Editing a nanobody against an ArnR1-like winged helix protein

The target was an archaeal ArnR1-like winged helix-turn-helix domain-containing protein: MKVPQEKQKYRSKGRIFADILKAVQDEGKARTTHILYKSNLSHDRLSKYLINLEESGLLVRTEDGEKVLYEITDKGQRFIAEFKRMEAFADAFGLDI

The starting nanobody, numbered sequentially rather than by an antibody scheme, was: EVQLVESGGGLVQPGGSLRLSCTTSTSVFDILLRGWYRQAPGKQRELVASITRNGKTGYADSMKGRFTISRDNARNTVFLEMNNLTTEDTAVYYCNAYILDRDLTFHDYWGQGTQVTVSS

The predicted pose of the binder on its target:
Amino acid sequence: MKVPQEKQKYRSKGRIFADILKAVQDEGKARTTHILYKSNLSHDRLSKYLINLEESGLLVRTEDGEKVLYEITDKGQRFIAEFKRMEAFADAFGLDI
Amino acid sequence: EVQLVESGGGLVQPGGSLRLSCTTSTSVFDILLRGWYRQAPGKQRELVASITRNGKTGYADSMKGRFTISRDNARNTVFLEMNNLTTEDTAVYYCNAYILDRDLTFHDYWGQGTQVTVSS
């Protein structure tokens, strides 16, 4: 099992976005607190990334009165798929992206 | 639009050395992987070397430690130092970059290629 030496310090933005998107995808509809636990980010950093993901069309934010939930879009699913494909390619040469 | 500009190719004698450069023409949101490929006449394009944003490098087994990939992030430039060249290294060398744009879409960009000819 590969464990990055310090995920938050050395993760690329692509990997950070993929981690957030995976957390939402795994939950189906995810609250921010669930995403925090899964993404290993501070609340402030996560909030900025979530805005970016919404604005770029990778997540949809839904408000149902008392709840704020995030769902992954088709574009978000394609992002995960593309990142995984390139990750597998790089891993064949001993590289992490 | 992102463009990759290669330079440094040319004619060299066997045993010689060359340094290839590849510069990204504009800023992007993130560059995940950069590399060099080559294609000799009548052969398929093959990976030579790759480098990650963090500076980790990988090489195709056939390069046998003769080639070194490196980068200068301040200038958005990647290099390939090629030593102990043989006629079998004659090929068009292509720069490649896997890039995340500001709309969070991945793109696979290729340069036009630079000819390396190793001949007596």

All structures and binding outcomes here were computed, and none was measured.

The first variant changed Leu100 to Phe and Phe106 to Met in the binder's CDR3. Leu100 had rested on target Phe79, and Phe106 on target Phe79, Glu82 and Phe83. Predicted affinity fell sharply, and the starting design remained the template, the best so far. No reliable pose emerged. Both new residues were hydrophobic, so shape may have mattered more than polarity.

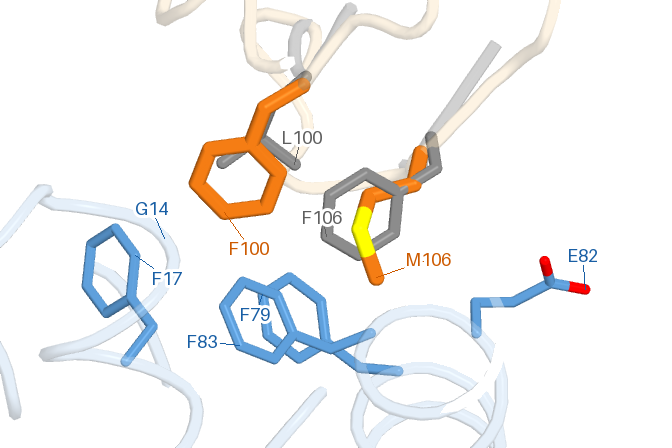
Leu100 to Phe and Phe106 to Met near target Phe79 and Phe83, with old side chains gray, new ones orange and target residues blue. Only one of the repeated predictions is pictured each time, with dashes for its possible hydrogen bonds; a bond that most other predictions lack is treated as absent in the text.

Next came Leu104 to Val and Thr105 to Gln. Leu104 had sat among target Phe17, Asn52, Leu53, Ser56 and Leu58, while Thr105 grazed Lys75. The variant scored below the template. Gln105 packed on Lys75, but Val104 traded Asn52 and Leu53 for Phe79, and binder Asp103 lost its backbone hydrogen bond to Lys75. Valine was probably too short for this pocket.

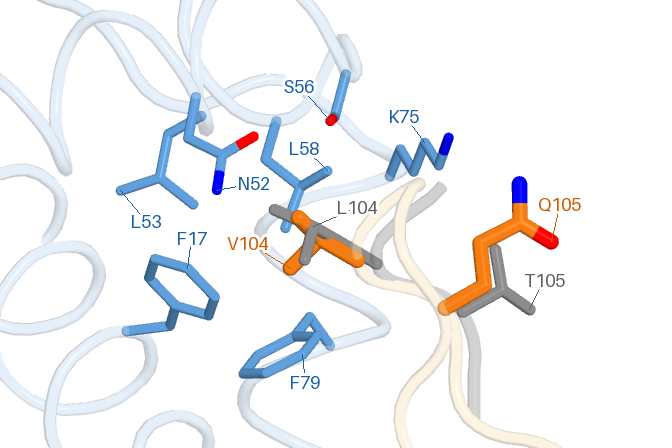
Leu104 to Val and Thr105 to Gln beside target Phe17, Leu53 and Lys75.

Thr57 to Leu, in CDR2, was paired with Asp103 to Tyr. Thr57 had brushed target Leu95, and Asp103 had made that bond to Lys75. Predicted binding was greatly reduced, with no dependable pose. Removing an acid beside a lysine may have been costly.

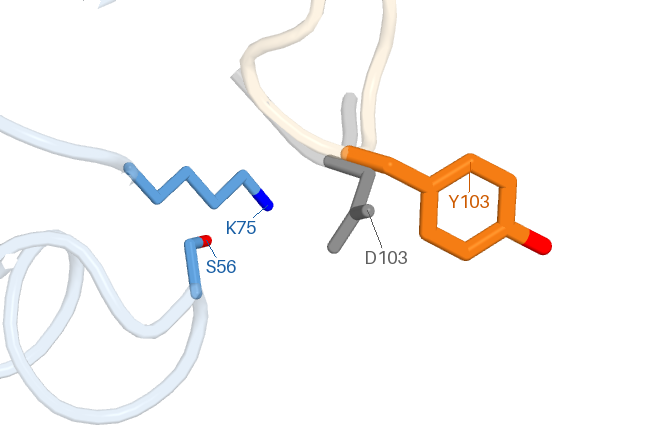
Asp103 to Tyr near target Ser56 and Lys75, overlaid on the template's pose.

Leu104 to Gly and Phe106 to Leu altered the residues lying against target Phe17 and Leu58, and against Phe79 and Phe83, respectively. The variant ranked far lower and could not be placed reliably. Glycine presumably left the pocket empty and loosened the loop.

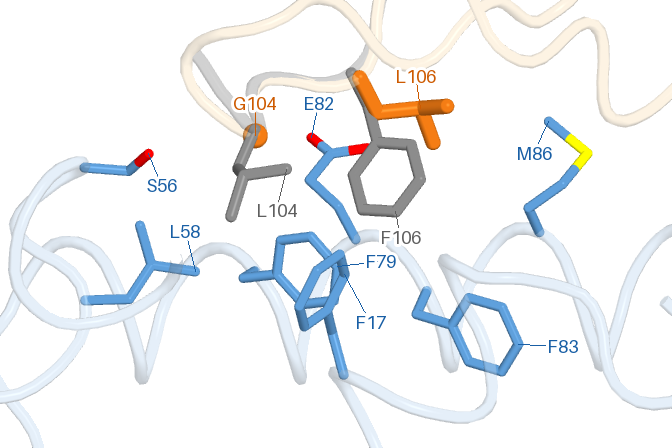
Leu104 to Gly and Phe106 to Leu near target Phe17 and Phe79, overlaid on the template's pose.

Another variant combined Thr52 to Asp with Tyr98 to Glu. Thr52 had packed on target Leu95, while Tyr98 hydrogen-bonded to Glu82 and lay on Met86. The pair was expected to reduce affinity severely, and the pose was uncertain. Both edits brought acids to greasy surfaces, and Glu98 might also have repelled target Glu82.

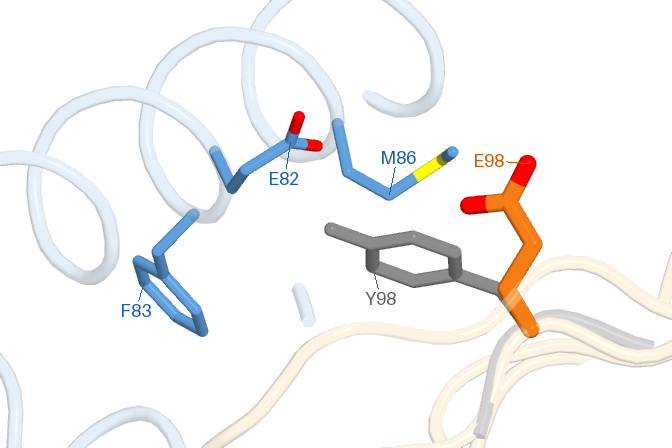
Tyr98 to Glu near target Glu82 and Met86, overlaid on the template's pose.

Asp30 to Asn, in CDR1, came with Asp103 to Glu. Asp30 had hydrogen-bonded to the backbone of target Lys13, and Asp103 through its own backbone to Lys75. Predicted affinity dropped steeply. With no trustworthy pose, contacts could not explain why such conservative edits cost so much.

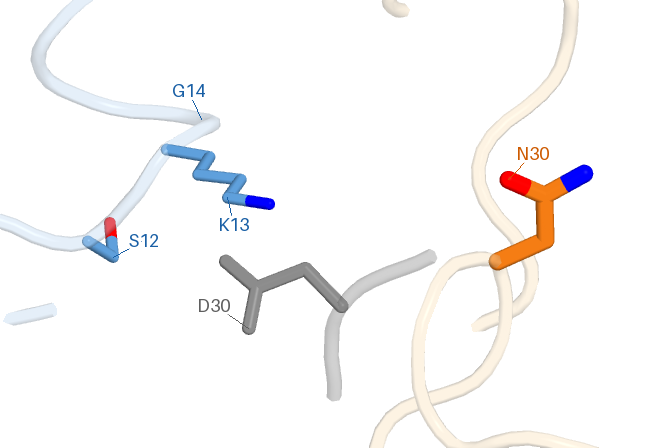
Asp30 to Asn near target Lys13 and Gly14, overlaid on the template's pose.

Lys56 to Glu and Leu100 to Val replaced a residue at the edge of target Leu95 and one resting on Phe79. The variant scored far below the template, without a settled pose. Valine may have fallen short of Phe79, though the charge reversal could also have been responsible.

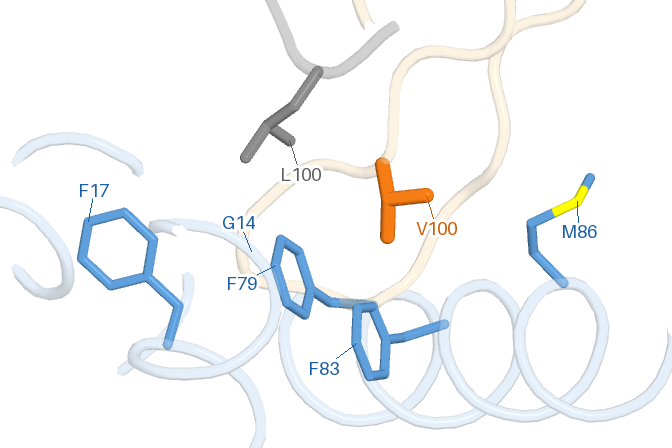
Leu100 to Val near target Phe17 and Phe79, overlaid on the template's pose.

Arg102 to Asn was then tried with Asp103 to Tyr. Arg102 had only skimmed target Ser56, while Asp103 bonded to Lys75. Predicted binding was again much reduced and the placement unclear. Every replacement of Asp103 had fared poorly, suggesting that aspartate suited the loop, although none was made alone.

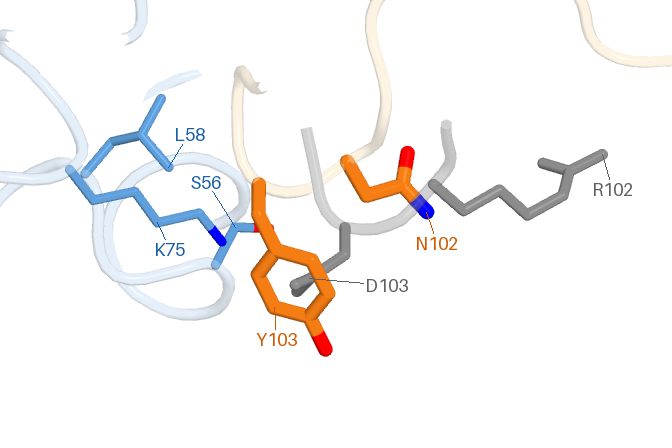
Arg102 to Asn and Asp103 to Tyr near target Ser56 and Lys75, overlaid on the template's pose.

Thr52 to Ile was combined with Phe106 to Leu. Thr52 had touched target Leu95, and Phe106 had covered Phe79, Glu82 and Phe83. Predicted affinity rose, and this variant became the template. Both positions kept their partners, and binder Leu33 gained target Met86 and Ala90, although Asp30 lost its hydrogen bond. Isoleucine plausibly suited Leu95 better than polar threonine did, and the smaller Leu106 may have allowed closer seating. Its tolerance here pointed to Gly104 as the earlier problem.

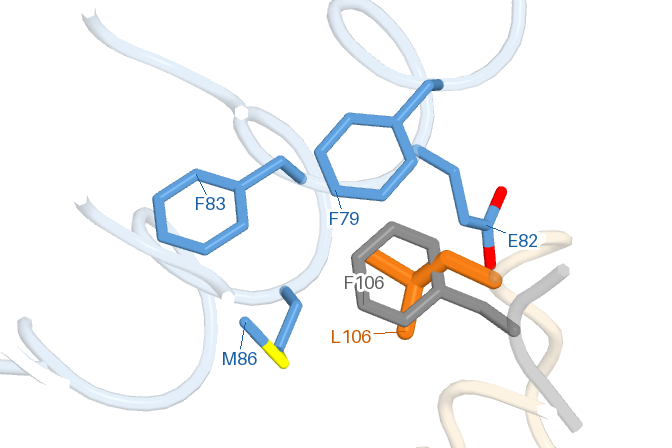
Phe106 to Leu against target Phe79, Glu82 and Phe83.

The next edits were Leu32 to Met and Tyr98 to Phe. In the new template, Leu32 touched target Gly14, Phe83 and Met86, while Tyr98 packed on Arg85 and Met86 and hydrogen-bonded to Arg85. The variant ranked higher and was carried forward. Met32 kept only Met86, and binder Phe29 lost its packing, but Phe98 added target Phe89. Binder Tyr37 and Ser50 reached Phe93, and Leu47 reached Ala92. The added hydrophobic contact perhaps outweighed the lost hydrogen bond.

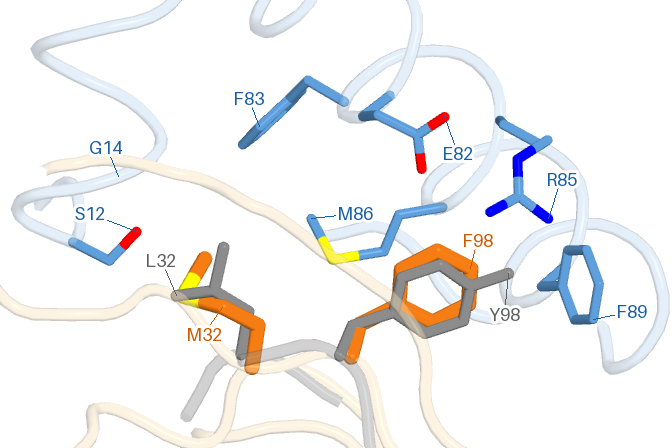
Leu32 to Met and Tyr98 to Phe around target Arg85, Met86 and Phe89.

Leu106 to Arg accompanied Asp108 to Asn. Leu106 had nestled against target Phe79, Glu82, Phe83 and Met86, while Asp108 formed a salt bridge with Arg85, close to the like charge of Glu82. Predicted affinity fell heavily, and no reliable pose was found. Burying a charge while giving up a salt bridge was the likely cause.

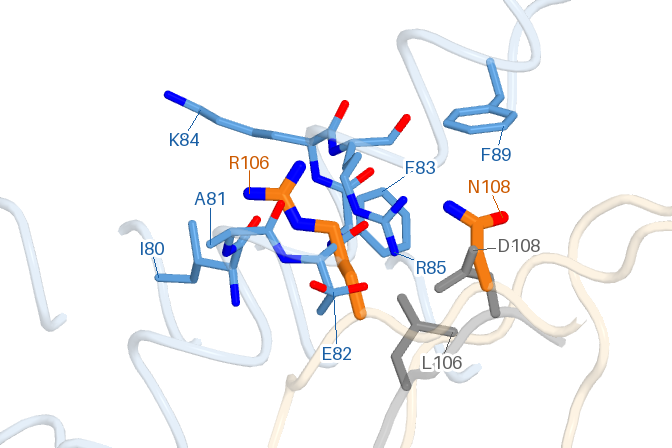
Leu106 to Arg and Asp108 to Asn near target Glu82 and Arg85, overlaid on the template's pose.

Gly58 to Ile and Tyr59 to Met changed two CDR2 residues that lightly touched target Phe93, with Gly58 also near Leu95. The variant ranked much lower, its pose unresolved. There may have been no room for a branched side chain at 58.

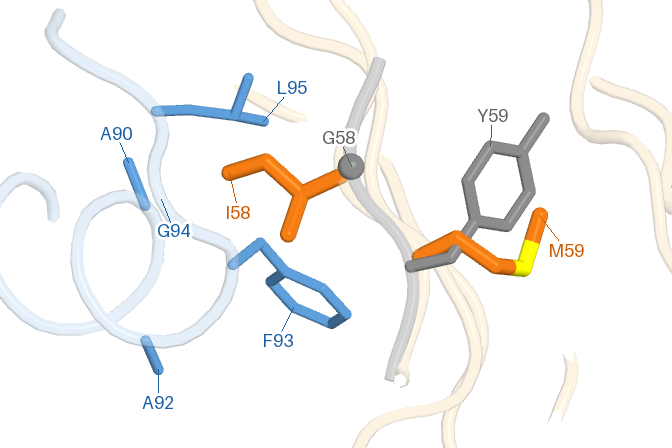
Gly58 to Ile and Tyr59 to Met near target Phe93 and Leu95, overlaid on the template's pose.

Asp30 to Glu was paired with Arg53 to Ser. Asp30 by now had no stable partner, and Arg53 grazed target Ser12. Predicted binding was improved, making this the template. Glu30 hydrogen-bonded to the backbone of target Gly14, binder Phe29 regained Lys13 and Phe17, and Ser53 still just touched Ser12. The longer acid probably restored an anchor, though removing arginine near this basic stretch may also have helped.

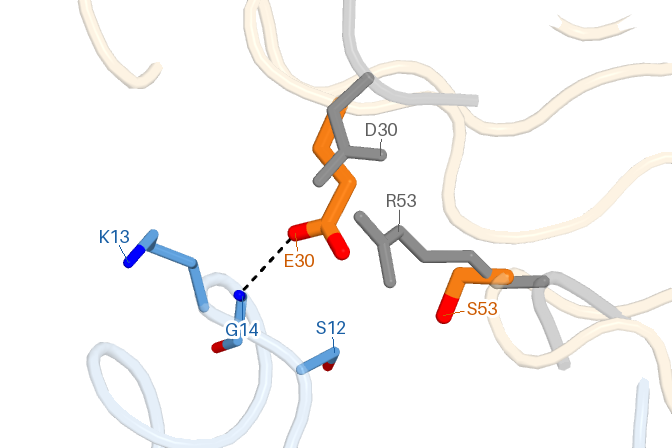
Asp30 to Glu and Arg53 to Ser beside target Ser12, Lys13 and Gly14.

Ser50 to Ile came with Phe98 to Leu. Ser50 had lain on target Phe93, and Phe98 on Arg85, Met86 and Phe89. The variant scored below the template. Ile50 spread over Phe89, Phe93 and Leu95, but Leu98 kept only Met86, and binder Leu33 lost Met86, Ala90 and Ile97. Leucine seemingly lacked the ring's reach, and bulk at 50 may have displaced Leu33.

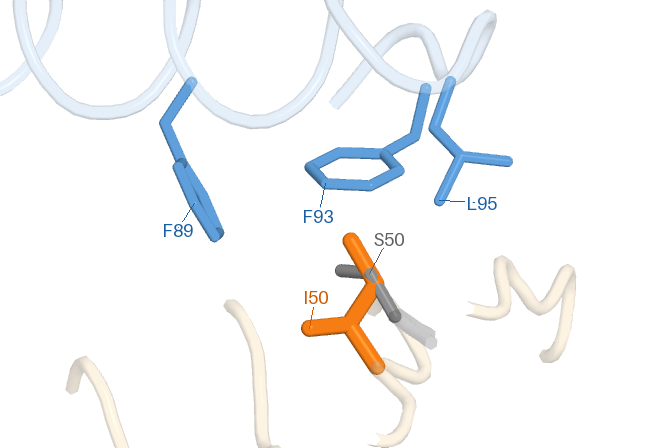
Ser50 to Ile against target Phe89, Phe93 and Leu95.

Ser50 to Arg and Ile52 to Glu replaced residues packing on target Phe93 and on Leu95 and Ile97, respectively. They were expected to reduce affinity greatly, and no convincing pose appeared. As with Asp52, charge probably suited this hydrophobic patch poorly.

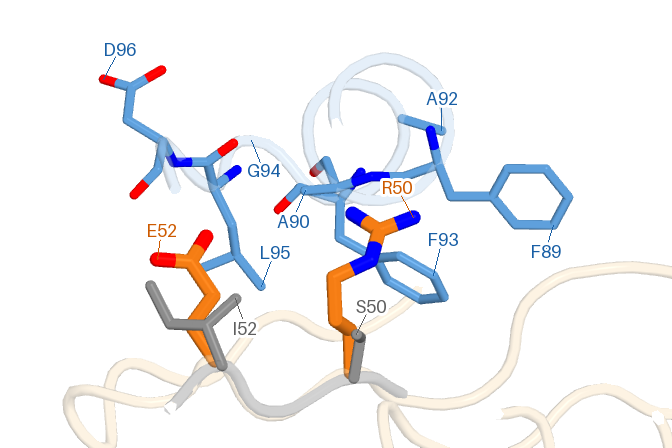
Ser50 to Arg and Ile52 to Glu near target Phe93 and Leu95, overlaid on the template's pose.

Ile52 to Met was tried with Leu106 to Phe. Ile52 had touched target Leu95 and Ile97, and Leu106 the surface from Phe79 to Met86. Predicted affinity fell a long way. Met52 added Ala90, but Phe106 missed Met86, binder Leu33 lost Ala90 and Ile97, and Tyr37 lost Phe93. Either larger residue could have pushed its neighbors off the target.

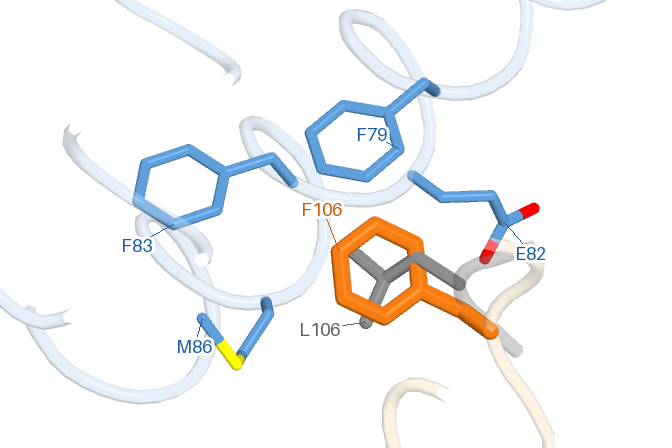
Leu106 to Phe against target Phe79, Phe83 and Met86.

Glu30 to Lys and Asp108 to Trp replaced the acids bonded to target Gly14 and Arg85, respectively. The variant ranked far lower. Trp108 hydrogen-bonded to Glu82 and packed on Met86 and Phe89, but the salt bridge was gone, Lys30 found no lasting partner, and binder Phe29 and Leu33 lost contacts. The new packing apparently could not replace the two polar anchors.

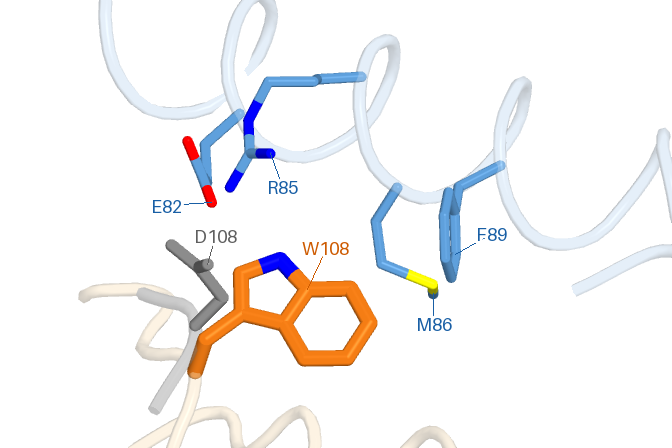
Asp108 to Trp among target Glu82, Arg85, Met86 and Phe89.

Ser50 to Tyr and Ser53 to Asn changed residues resting on target Phe93 and skimming Ser12, respectively. Predicted binding was reduced. Asn53 hydrogen-bonded to Ser12, but Tyr50 touched Phe89 instead of Phe93, while binder Leu33 and Tyr37 lost packing. As with Ile50, added bulk seemed to disturb Leu33.

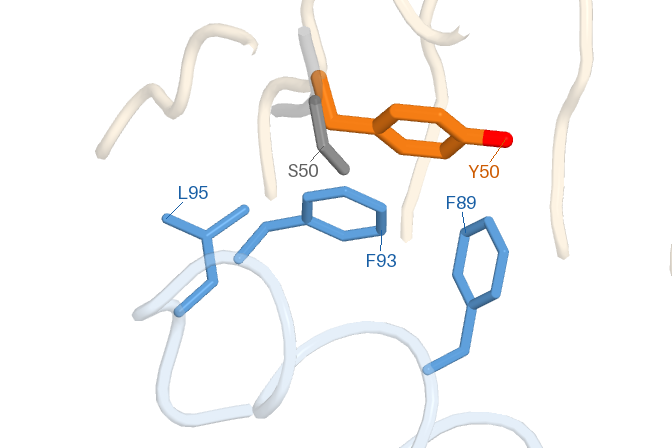
Ser50 to Tyr near target Phe89, Phe93 and Leu95.

The best design therefore carried Asp30 to Glu, Leu32 to Met, Thr52 to Ile, Arg53 to Ser, Tyr98 to Phe and Phe106 to Leu. It scored far above the start, with a confidently predicted interface.

Its sequence was: EVQLVESGGGLVQPGGSLRLSCTTSTSVFEIMLRGWYRQAPGKQRELVASIISNGKTGYADSMKGRFTISRDNARNTVFLEMNNLTTEDTAVYYCNAFILDRDLTLHDYWGQGTQVTVSS

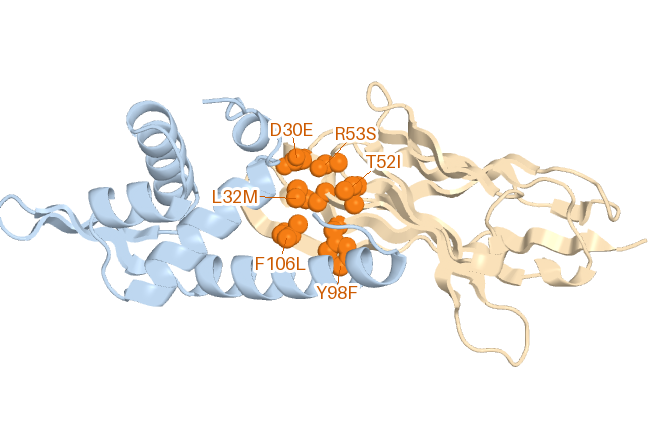
The final complex, with the target pale blue, the binder pale orange and side chains differing from the start as orange spheres.

Because edits came in pairs, individual preferences remained inferences. The predictions favored closely fitted hydrophobic side chains on the binder: Leu104 in the pocket by target Phe17 and Leu58, Leu100 and Leu106 on Phe79, Met32 and Leu33 around Met86, an aromatic ring at 98 reaching Phe89, and Ile52 on Leu95 and Ile97. Binder Phe29 covered target Lys13 and Phe17, while framework Tyr37 and Leu47 covered Phe93. At the rim, the predictions favored acids: binder Glu30 by target Gly14, Asp103 by Lys75 and Asp108 by Arg85. They disfavored losing those acids, shortening Leu104, enlarging Ser50 or Gly58, and placing charge at binder positions 50, 52, 98 or 106.